The target is a phage protein from Vibrionaceae.

Target sequence: MAIQAVEVKRDEMGNFVHPDYPWALESGDYADVAMWFVDHGLFYQVDLFDRSASEELKREFYQSESKNLTIWNPKPPCAGAFLLAIQNYEDEPYAVWAVHAEQIRAV

Starting nanobody, numbered sequentially along the chain: QVQLQESGGGLVQPGGSLRLSCAASGSDLGDYDVGWYRQPPGKQREWVATINVLNRTSYADSVKGRFAISRDNAKNTVYLQMNDLKPEDTAVYYCNAQIFIKESWGQGTQVTVSS

Folding the sequences together gives this model.
Amino acid sequence: MAIQAVEVKRDEMGNFVHPDYPWALESGDYADVAMWFVDHGLFYQVDLFDRSASEELKREFYQSESKNLTIWNPKPPCAGAFLLAIQNYEDEPYAVWAVHAEQIRAV
Amino acid sequence: QVQLQESGGGLVQPGGSLRLSCAASGSDLGDYDVGWYRQPPGKQREWVATINVLNRTSYADSVKGRFAISRDNAKNTVYLQMNDLKPEDTAVYYCNAQIFIKESWGQGTQVTVSS
Repeated sequence: MAIQAVEVKRDEMGNFVHPDYPWALESGDYADVAMWFVDHGLFYQVDLFDRSASEELKREFYQSESKNLTIWNPKPPCAGAFLLAIQNYEDEPYAVWAVHAEQIRAV
Repeated sequence: QVQLQESGGGLVQPGGSLRLSCAASGSDLGDYDVGWYRQPPGKQREWVATINVLNRTSYADSVKGRFAISRDNAKNTVYLQMNDLKPEDTAVYYCNAQIFIKESWGQGTQVTVSS
């Protein structure tokens, strides 16, 4: 069935994972991941904290003892995009966005 | 918009090796999923390998164990190391970079595997 946006409830460390998140994105064969997005009619984008956050925010994050992501509020890449994940993996934080291809084609 | 330039193609004997390069300008490839595709003579373009933004790699079955894709963000370049080349690997090889809905292709580089 169609994957839909859910309310983003970040945990105490600022992490969020969509219930239908494709865990293979992080550890699996990329072809299986690409098929998953195609099968669900989704485009996706990965925002890397180190590449997208301001220098000020990066300084604040890396100087902190907790490495807590609550200070990072990445922006959706387009109208209708929804979060699949926002996580910190071994001090490499990232966000994964999805959007339904149908919404892009309507433009 | 990212602009892509492939290089490193050529004529090689079966069993030989080549390393293709895909150098980018205009944007930083570190934000892109980057792939290699090839078009054999008289056939449709086919996927070869991809390296995603998280540096996870994937390969077509026909090249697994022989080809390796890698990324050097400092040089804004993606490579395809091709080992144990076979005549069926003869094709024009294209680099592709994709971020979200945006996609760019290079012009291609010819690889010919022939005795």

Every structure and every statement about binding here comes from computation, not experiment.

## Candidate 1

Thr50Gly/Ile99Leu is predicted to strengthen binding. In CDR3, leucine rests against target Gln45 as isoleucine did. In CDR2, glycine gives up most of threonine's contact with target Tyr30, and binder Asp33 loses its hydrogen bond to that tyrosine, while binder Ser58 gains contact with target Ala31. These contacts don't readily explain the gain, but the pair becomes the working design.

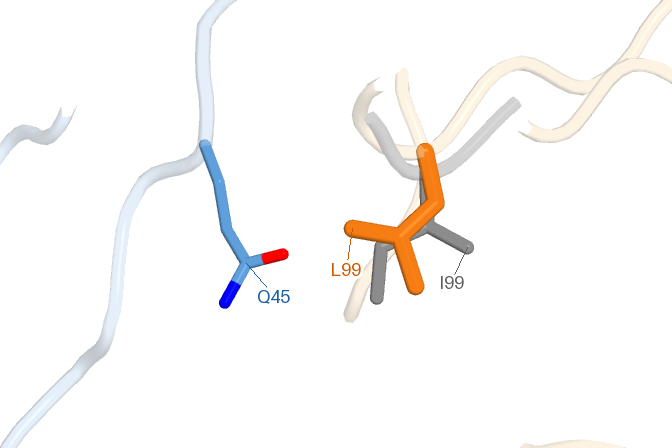
Ile99Leu beside target Gln45, with the old side chain gray, the new one orange and target residues blue. Each close-up shows one of several predicted models, with close polar atoms joined by dashes; the text counts only contacts that most of the models share.

## Candidate 2

Here we examine Leu99Arg, and predicted binding is essentially unaffected. The nanobody docks differently: residue 99 leaves target Gln45, hydrogen bonds to the backbone of target Leu25, Tyr30 and Ala31, and lies against Ala31 and Val33. The new arrangement offers no clear advantage, so Leu99 stays.

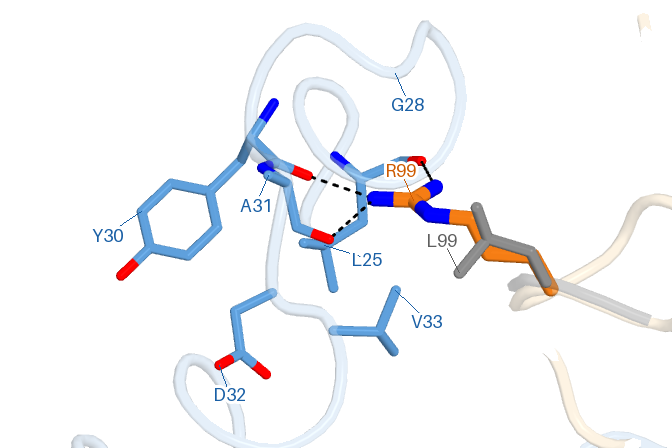
Leu99Arg near target Leu25, Tyr30, Ala31 and Val33, with the old binder laid onto the new pose.

## Candidate 3

For Leu54Gly/Phe100Trp, predicted affinity is far below the working design's, and no reliable pose emerges. Leu54 in CDR2 had touched target Leu25, while Phe100 in CDR3 sat among target Phe43, Tyr44, Gln45, Pro77, Cys78 and Val99. Glycine removes a hydrophobic contact and tryptophan may overfill that largely nonpolar site; either could be responsible.

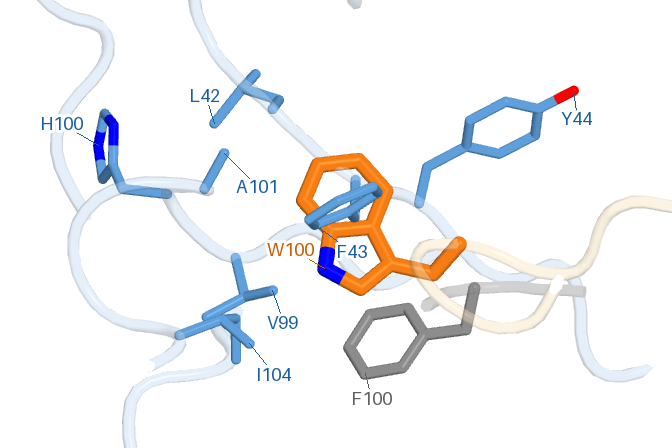
Phe100Trp near target Phe43, Tyr44 and Val99, with the variant laid onto the earlier design's pose.

## Candidate 4

Following Val53Asn/Leu99Pro, predicted binding drops sharply and the docking becomes uncertain. Val53 in CDR2 had met target Val46 and Leu48, unpromising partners for a polar amide. Proline replaces the leucine on target Gln45 and may also constrain the CDR3 backbone. Neither swap is kept.

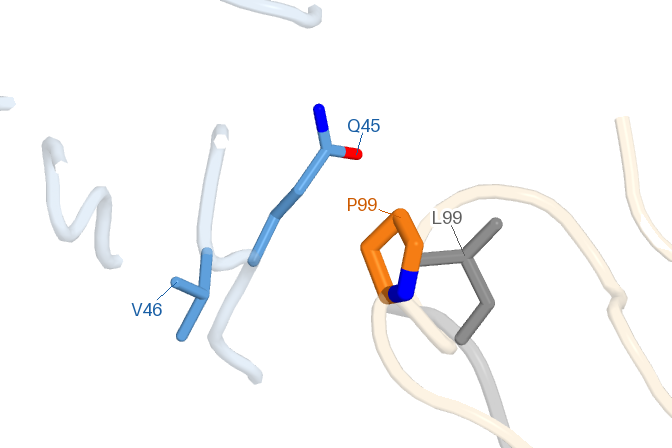
Leu99Pro with target Gln45 and Val46.

## Candidate 5

Asp31Glu/Gly50Ala is expected to weaken binding. Asp31 in CDR1 formed a salt bridge with target Arg51; glutamate keeps the charge but only grazes the arginine, suggesting that length matters too. Alanine restores contact with target Tyr30, yet binder Leu54 loses target Leu25 and binder Ser58 loses its packing against target Ala31.

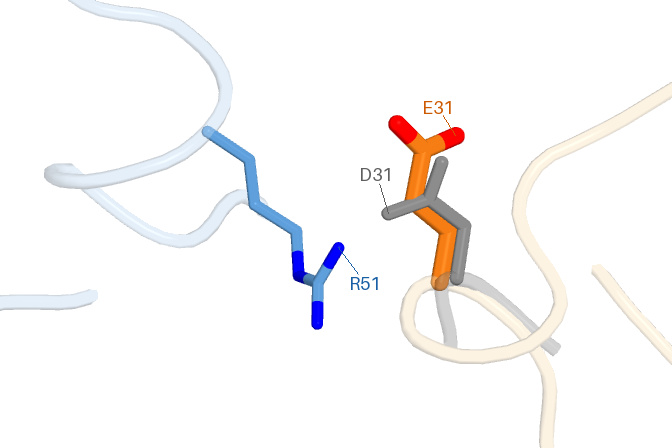
Asp31Glu beside target Arg51.

## Candidate 6

With Gly30Thr/Arg56Gly, modelled binding is diminished and the pose changes. Gly30 in CDR1 had only brushed target Arg51, but Arg56 in CDR2 lay against target Glu26 and hydrogen bonded to its backbone. Neither replacement holds a stable contact. Losing the arginine's hold is a plausible cause, though this pair cannot isolate it.

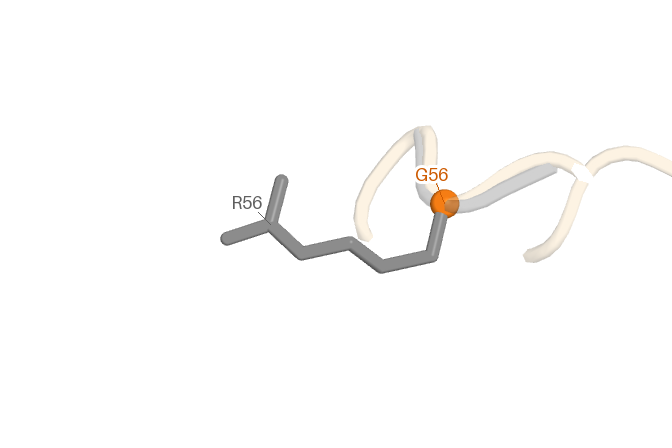
Arg56Gly, with the old binder laid onto the new pose and no target residue close enough to draw.

## Candidate 7

Asp28Ile/Gly50Thr has lower predicted affinity than the working design. Isoleucine in CDR1 cannot replace the salt bridge from Asp28 to target Arg51 and finds no lasting partner. Threonine returns to target Tyr30, and binder Leu54 loses target Leu25, as it did in the Ala50 variant. A new main-chain hydrogen bond between binder Phe100 and target Tyr44 evidently does not compensate.

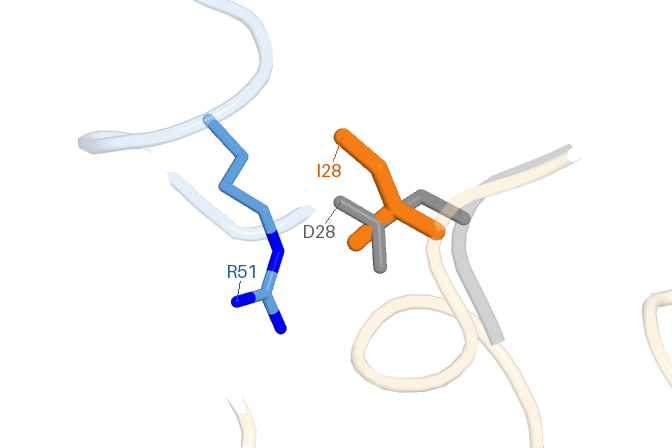
Asp28Ile beside target Arg51.

## Candidate 8

After Phe100Ile, predicted binding is reduced, with no dependable pose. This lone swap shows that hydrophobicity is not sufficient here. A shorter, branched side chain probably cannot reproduce the flat ring's fit against target Phe43, Tyr44, Pro77 and their neighbours. Phe100 stays.

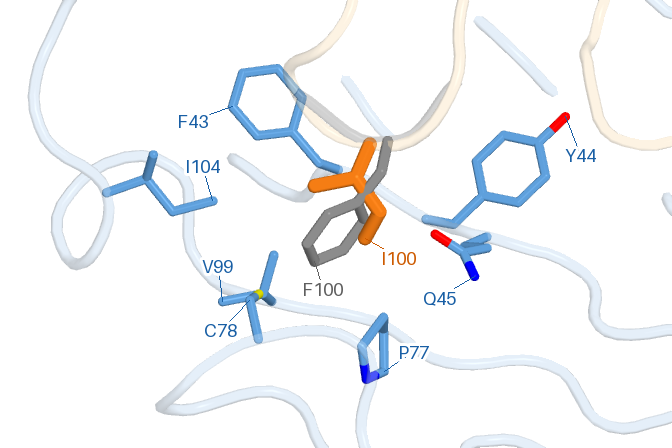
Phe100Ile among target Phe43, Tyr44, Gln45, Pro77, Cys78 and Val99.

## Candidate 9

Gln98Leu/Leu99Thr is predicted to weaken binding greatly. In CDR3, Gln98 had made only glancing contact with target Phe43, beside Leu99 on target Gln45. The variant cannot be placed with confidence, so its contacts offer no explanation, and both swaps are dropped.

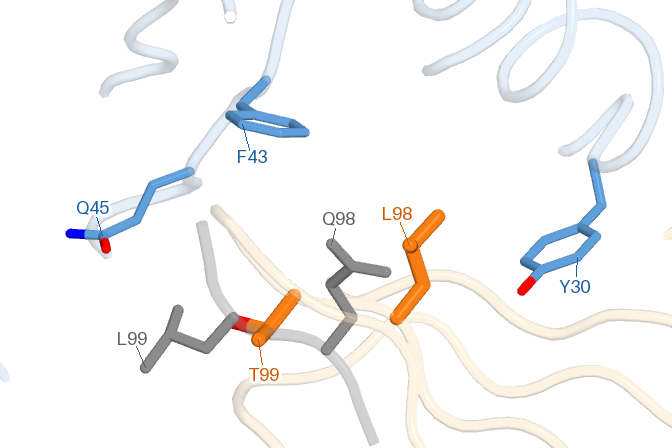
Gln98Leu/Leu99Thr with target Tyr30, Phe43 and Gln45.

## Candidate 10

Next comes Asn52Leu, and predicted binding is greatly enhanced. In CDR2, asparagine touched target Tyr30; leucine covers both Tyr30 and target Gly28. The binder's framework joins in, with Tyr37 hydrogen bonding to Tyr30 and Trp47 packing against it. Binder Arg56 trades its packing on target Glu26 for Tyr89, while binder Asp33 and Leu54 stop packing on target Tyr30 and Leu25, respectively.

A compact nonpolar side chain likely suits the tyrosine ring better than an amide and lets the neighbouring residues settle around it. Leu52 enters the working design.

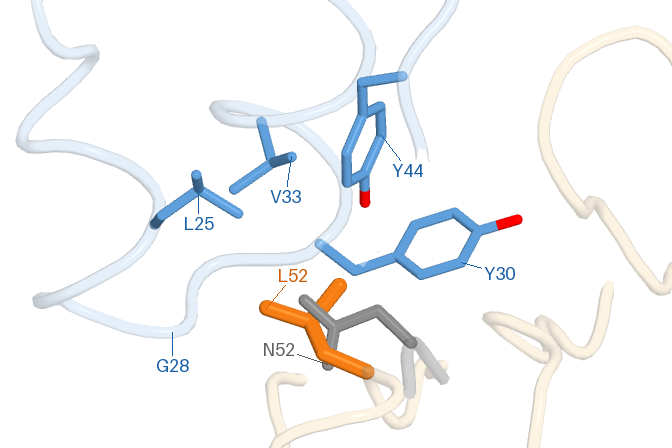
Asn52Leu near target Gly28 and Tyr30.

## Candidate 11

For Gly30Arg/Leu99Arg, predicted affinity is higher than the working design's. This time Arg99 stays on target Gln45, hydrogen bonds to the backbone of target Val46 and forms a salt bridge with target Asp47. Binder Arg30 lies against target Arg51 despite their like charges, which the binder's Asp28 and Asp31 may offset; both now pack against Arg51 too.

Arg99 has the more attractive chemistry, but it brought no gain alone in the earlier background, so I cannot assign the credit. Both swaps are carried forward.

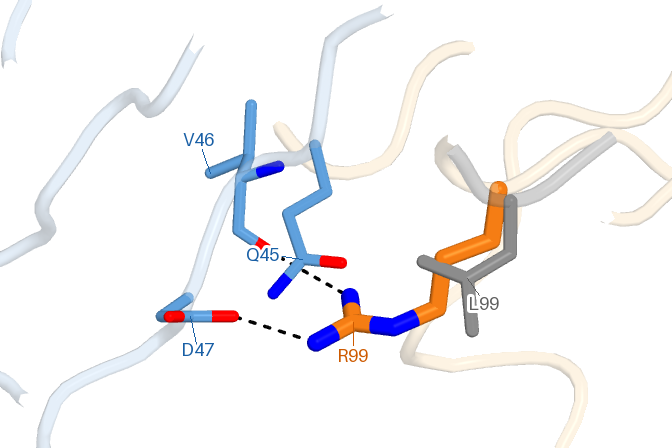
Leu99Arg along target Gln45, Val46 and Asp47.

## Candidate 12

Following Leu52Tyr/Asn96Ile, predicted binding is reduced. Tyrosine keeps contact with target Tyr30 and hydrogen bonds to the backbone of target Leu25 and Gly28. However, binder Tyr37 loses its bond to Tyr30, binder Arg56 leaves Gly28, and binder Ser58 rearranges its hydrogen bonds. In CDR3, Ile96 loses asparagine's faint contact with Tyr30. The larger ring at 52 may disturb its surroundings more than its new bonds repay.

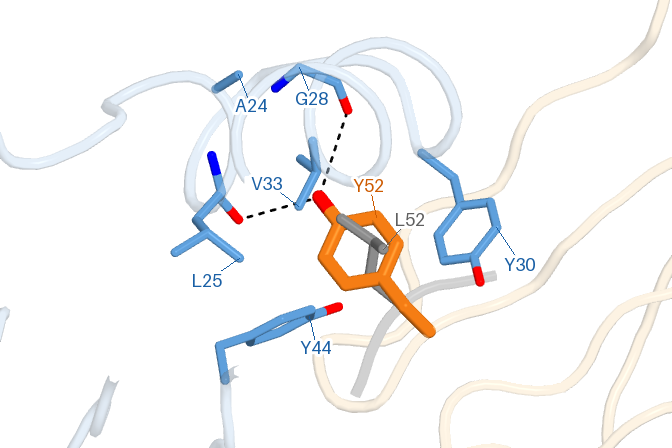
Leu52Tyr near target Leu25, Gly28 and Tyr30.

## Candidate 13

Asp31Gly is expected to weaken binding severely. The salt bridge and packing with target Arg51 disappear, binder Arg30 no longer sits close to that arginine, and binder Leu54 loses target Val46. Since this is a single swap, it argues directly that Asp31 anchors CDR1, and the aspartate is retained.

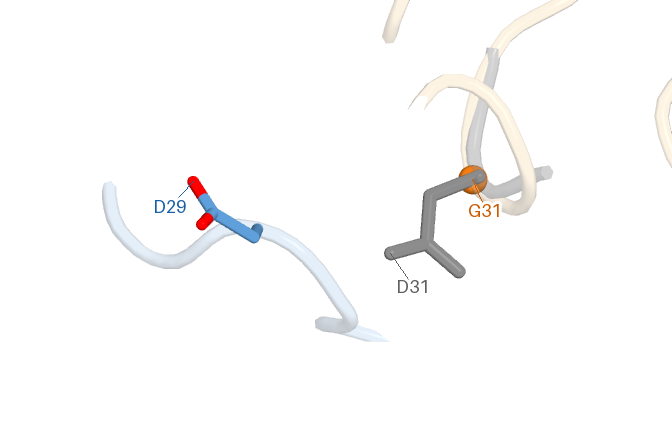
Asp31Gly with target Asp29, the old binder laid onto the new pose.

## Candidate 14

With Val34Leu/Ser58Val, modelled binding is greatly diminished and the pose shifts. Ser58 had hydrogen bonded to the backbone of target Gly28 and Tyr30 and touched Asp29; valine has no hydroxyl for such bonds. Val34 in CDR1 was only marginally in contact with Tyr30, and neither replacement stays engaged. The binder's Tyr37, Trp47 and Leu52 also lose contacts here, though either swap might cause the disruption.

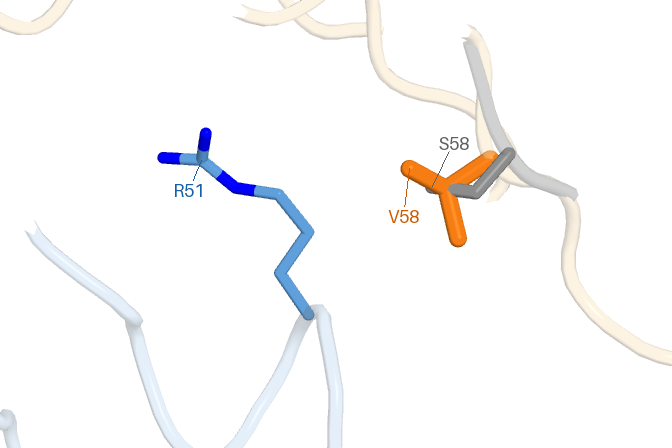
Ser58Val with target Arg51, the old binder laid onto the new pose.

## Candidate 15

Leu52Asn/Arg99Ile has much lower predicted affinity than the working design. Both positions revert to their starting residues. Asparagine keeps target Tyr30 but loses Gly28, and isoleucine keeps target Gln45 without the Val46 hydrogen bond or Asp47 salt bridge. Binder Tyr37 also lets go of Tyr30, consistent with Leu52 supporting that framework contact.

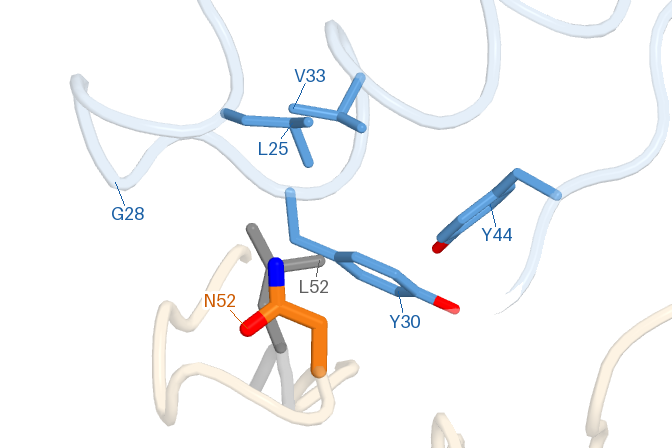
Leu52Asn near target Gly28 and Tyr30.

## Candidate 16

After Leu54Trp, predicted binding falls steeply. Tryptophan keeps leucine's contacts with target Val46 and Tyr94 and adds Leu25, but binder Asp31 stops packing on target Arg51 and binder Trp47 leaves target Ala31. The bulky ring perhaps prevents the rest of the nanobody from seating well, so Leu54 remains.

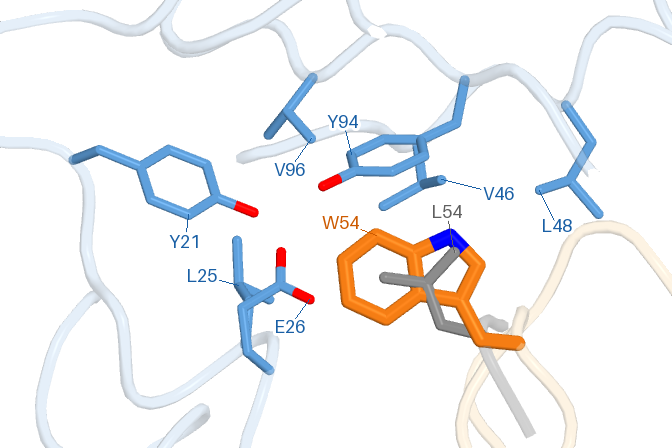
Leu54Trp among target Leu25, Val46 and Tyr94.

## Candidate 17

Arg99Gly/Ile101Phe is predicted to weaken binding greatly. Glycine gives up target Gln45, Val46 and Asp47 and merely skims Tyr44. Phenylalanine touches target Cys78 instead of isoleucine's partners, Phe43 and Ile104. Between them, binder Phe100 loses its main-chain hydrogen bond to target Tyr44. New contacts from binder Asp33 and Asn96 to target Tyr30 apparently cannot make up for a loosened CDR3.

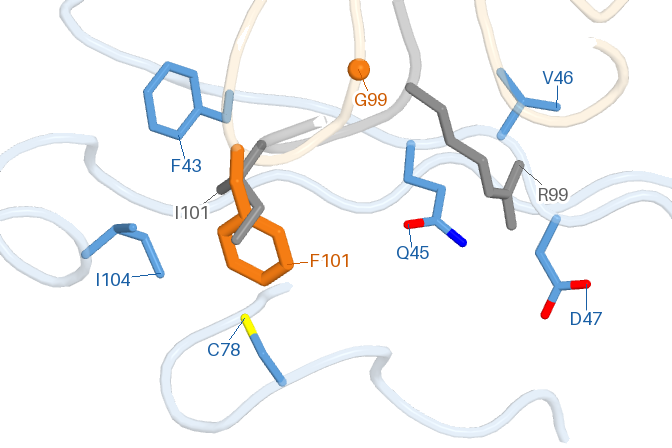
Arg99Gly/Ile101Phe near target Phe43, Gln45, Val46, Asp47, Cys78 and Ile104.

## What the predictions favor

The best design overall is candidate 11, which differs from the start by Gly30Arg/Thr50Gly/Asn52Leu/Ile99Arg. It has a confidently modelled interface and is predicted to bind far better than the starting nanobody.

Final sequence: QVQLQESGGGLVQPGGSLRLSCAASGSDLRDYDVGWYRQPPGKQREWVAGILVLNRTSYADSVKGRFAISRDNAKNTVYLQMNDLKPEDTAVYYCNAQRFIKESWGQGTQVTVSS

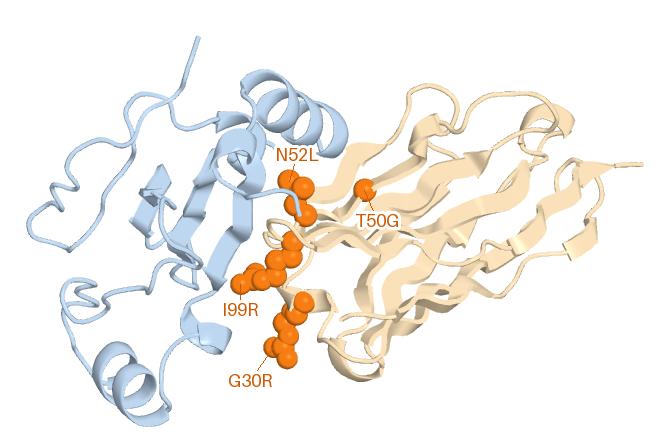
The final complex, with the target pale blue, the binder pale orange and side chains that differ from the start as orange spheres.

Around target Tyr30, the predictions favor a medium-sized nonpolar residue, leucine, at binder position 52, supported by framework Tyr37 and Trp47, with Ser58 and Arg56 bonding to nearby target backbone. Against target Val46, Leu48 and Tyr94, they favor the modest aliphatic side chains of binder Val53 and Leu54. Target Arg51 is best met by short acidic side chains at binder positions 28 and especially 31.

Along the target strand from Phe43 to Asp47, the preferred CDR3 has phenylalanine at 100, isoleucine at 101 and, in this background, arginine at 99 to reach Asp47. The support for Asp31, Leu52, Leu54 and Phe100 comes from single swaps; other preferences, including Arg30 and Gly50, rest on pairs and are less certain.

The predictions argue against removing the acidic or hydrogen-bonding anchors, replacing the ring at 100 with a branched side chain, or putting large aromatics at 54 and probably 52, where added local contacts come with losses elsewhere in the interface.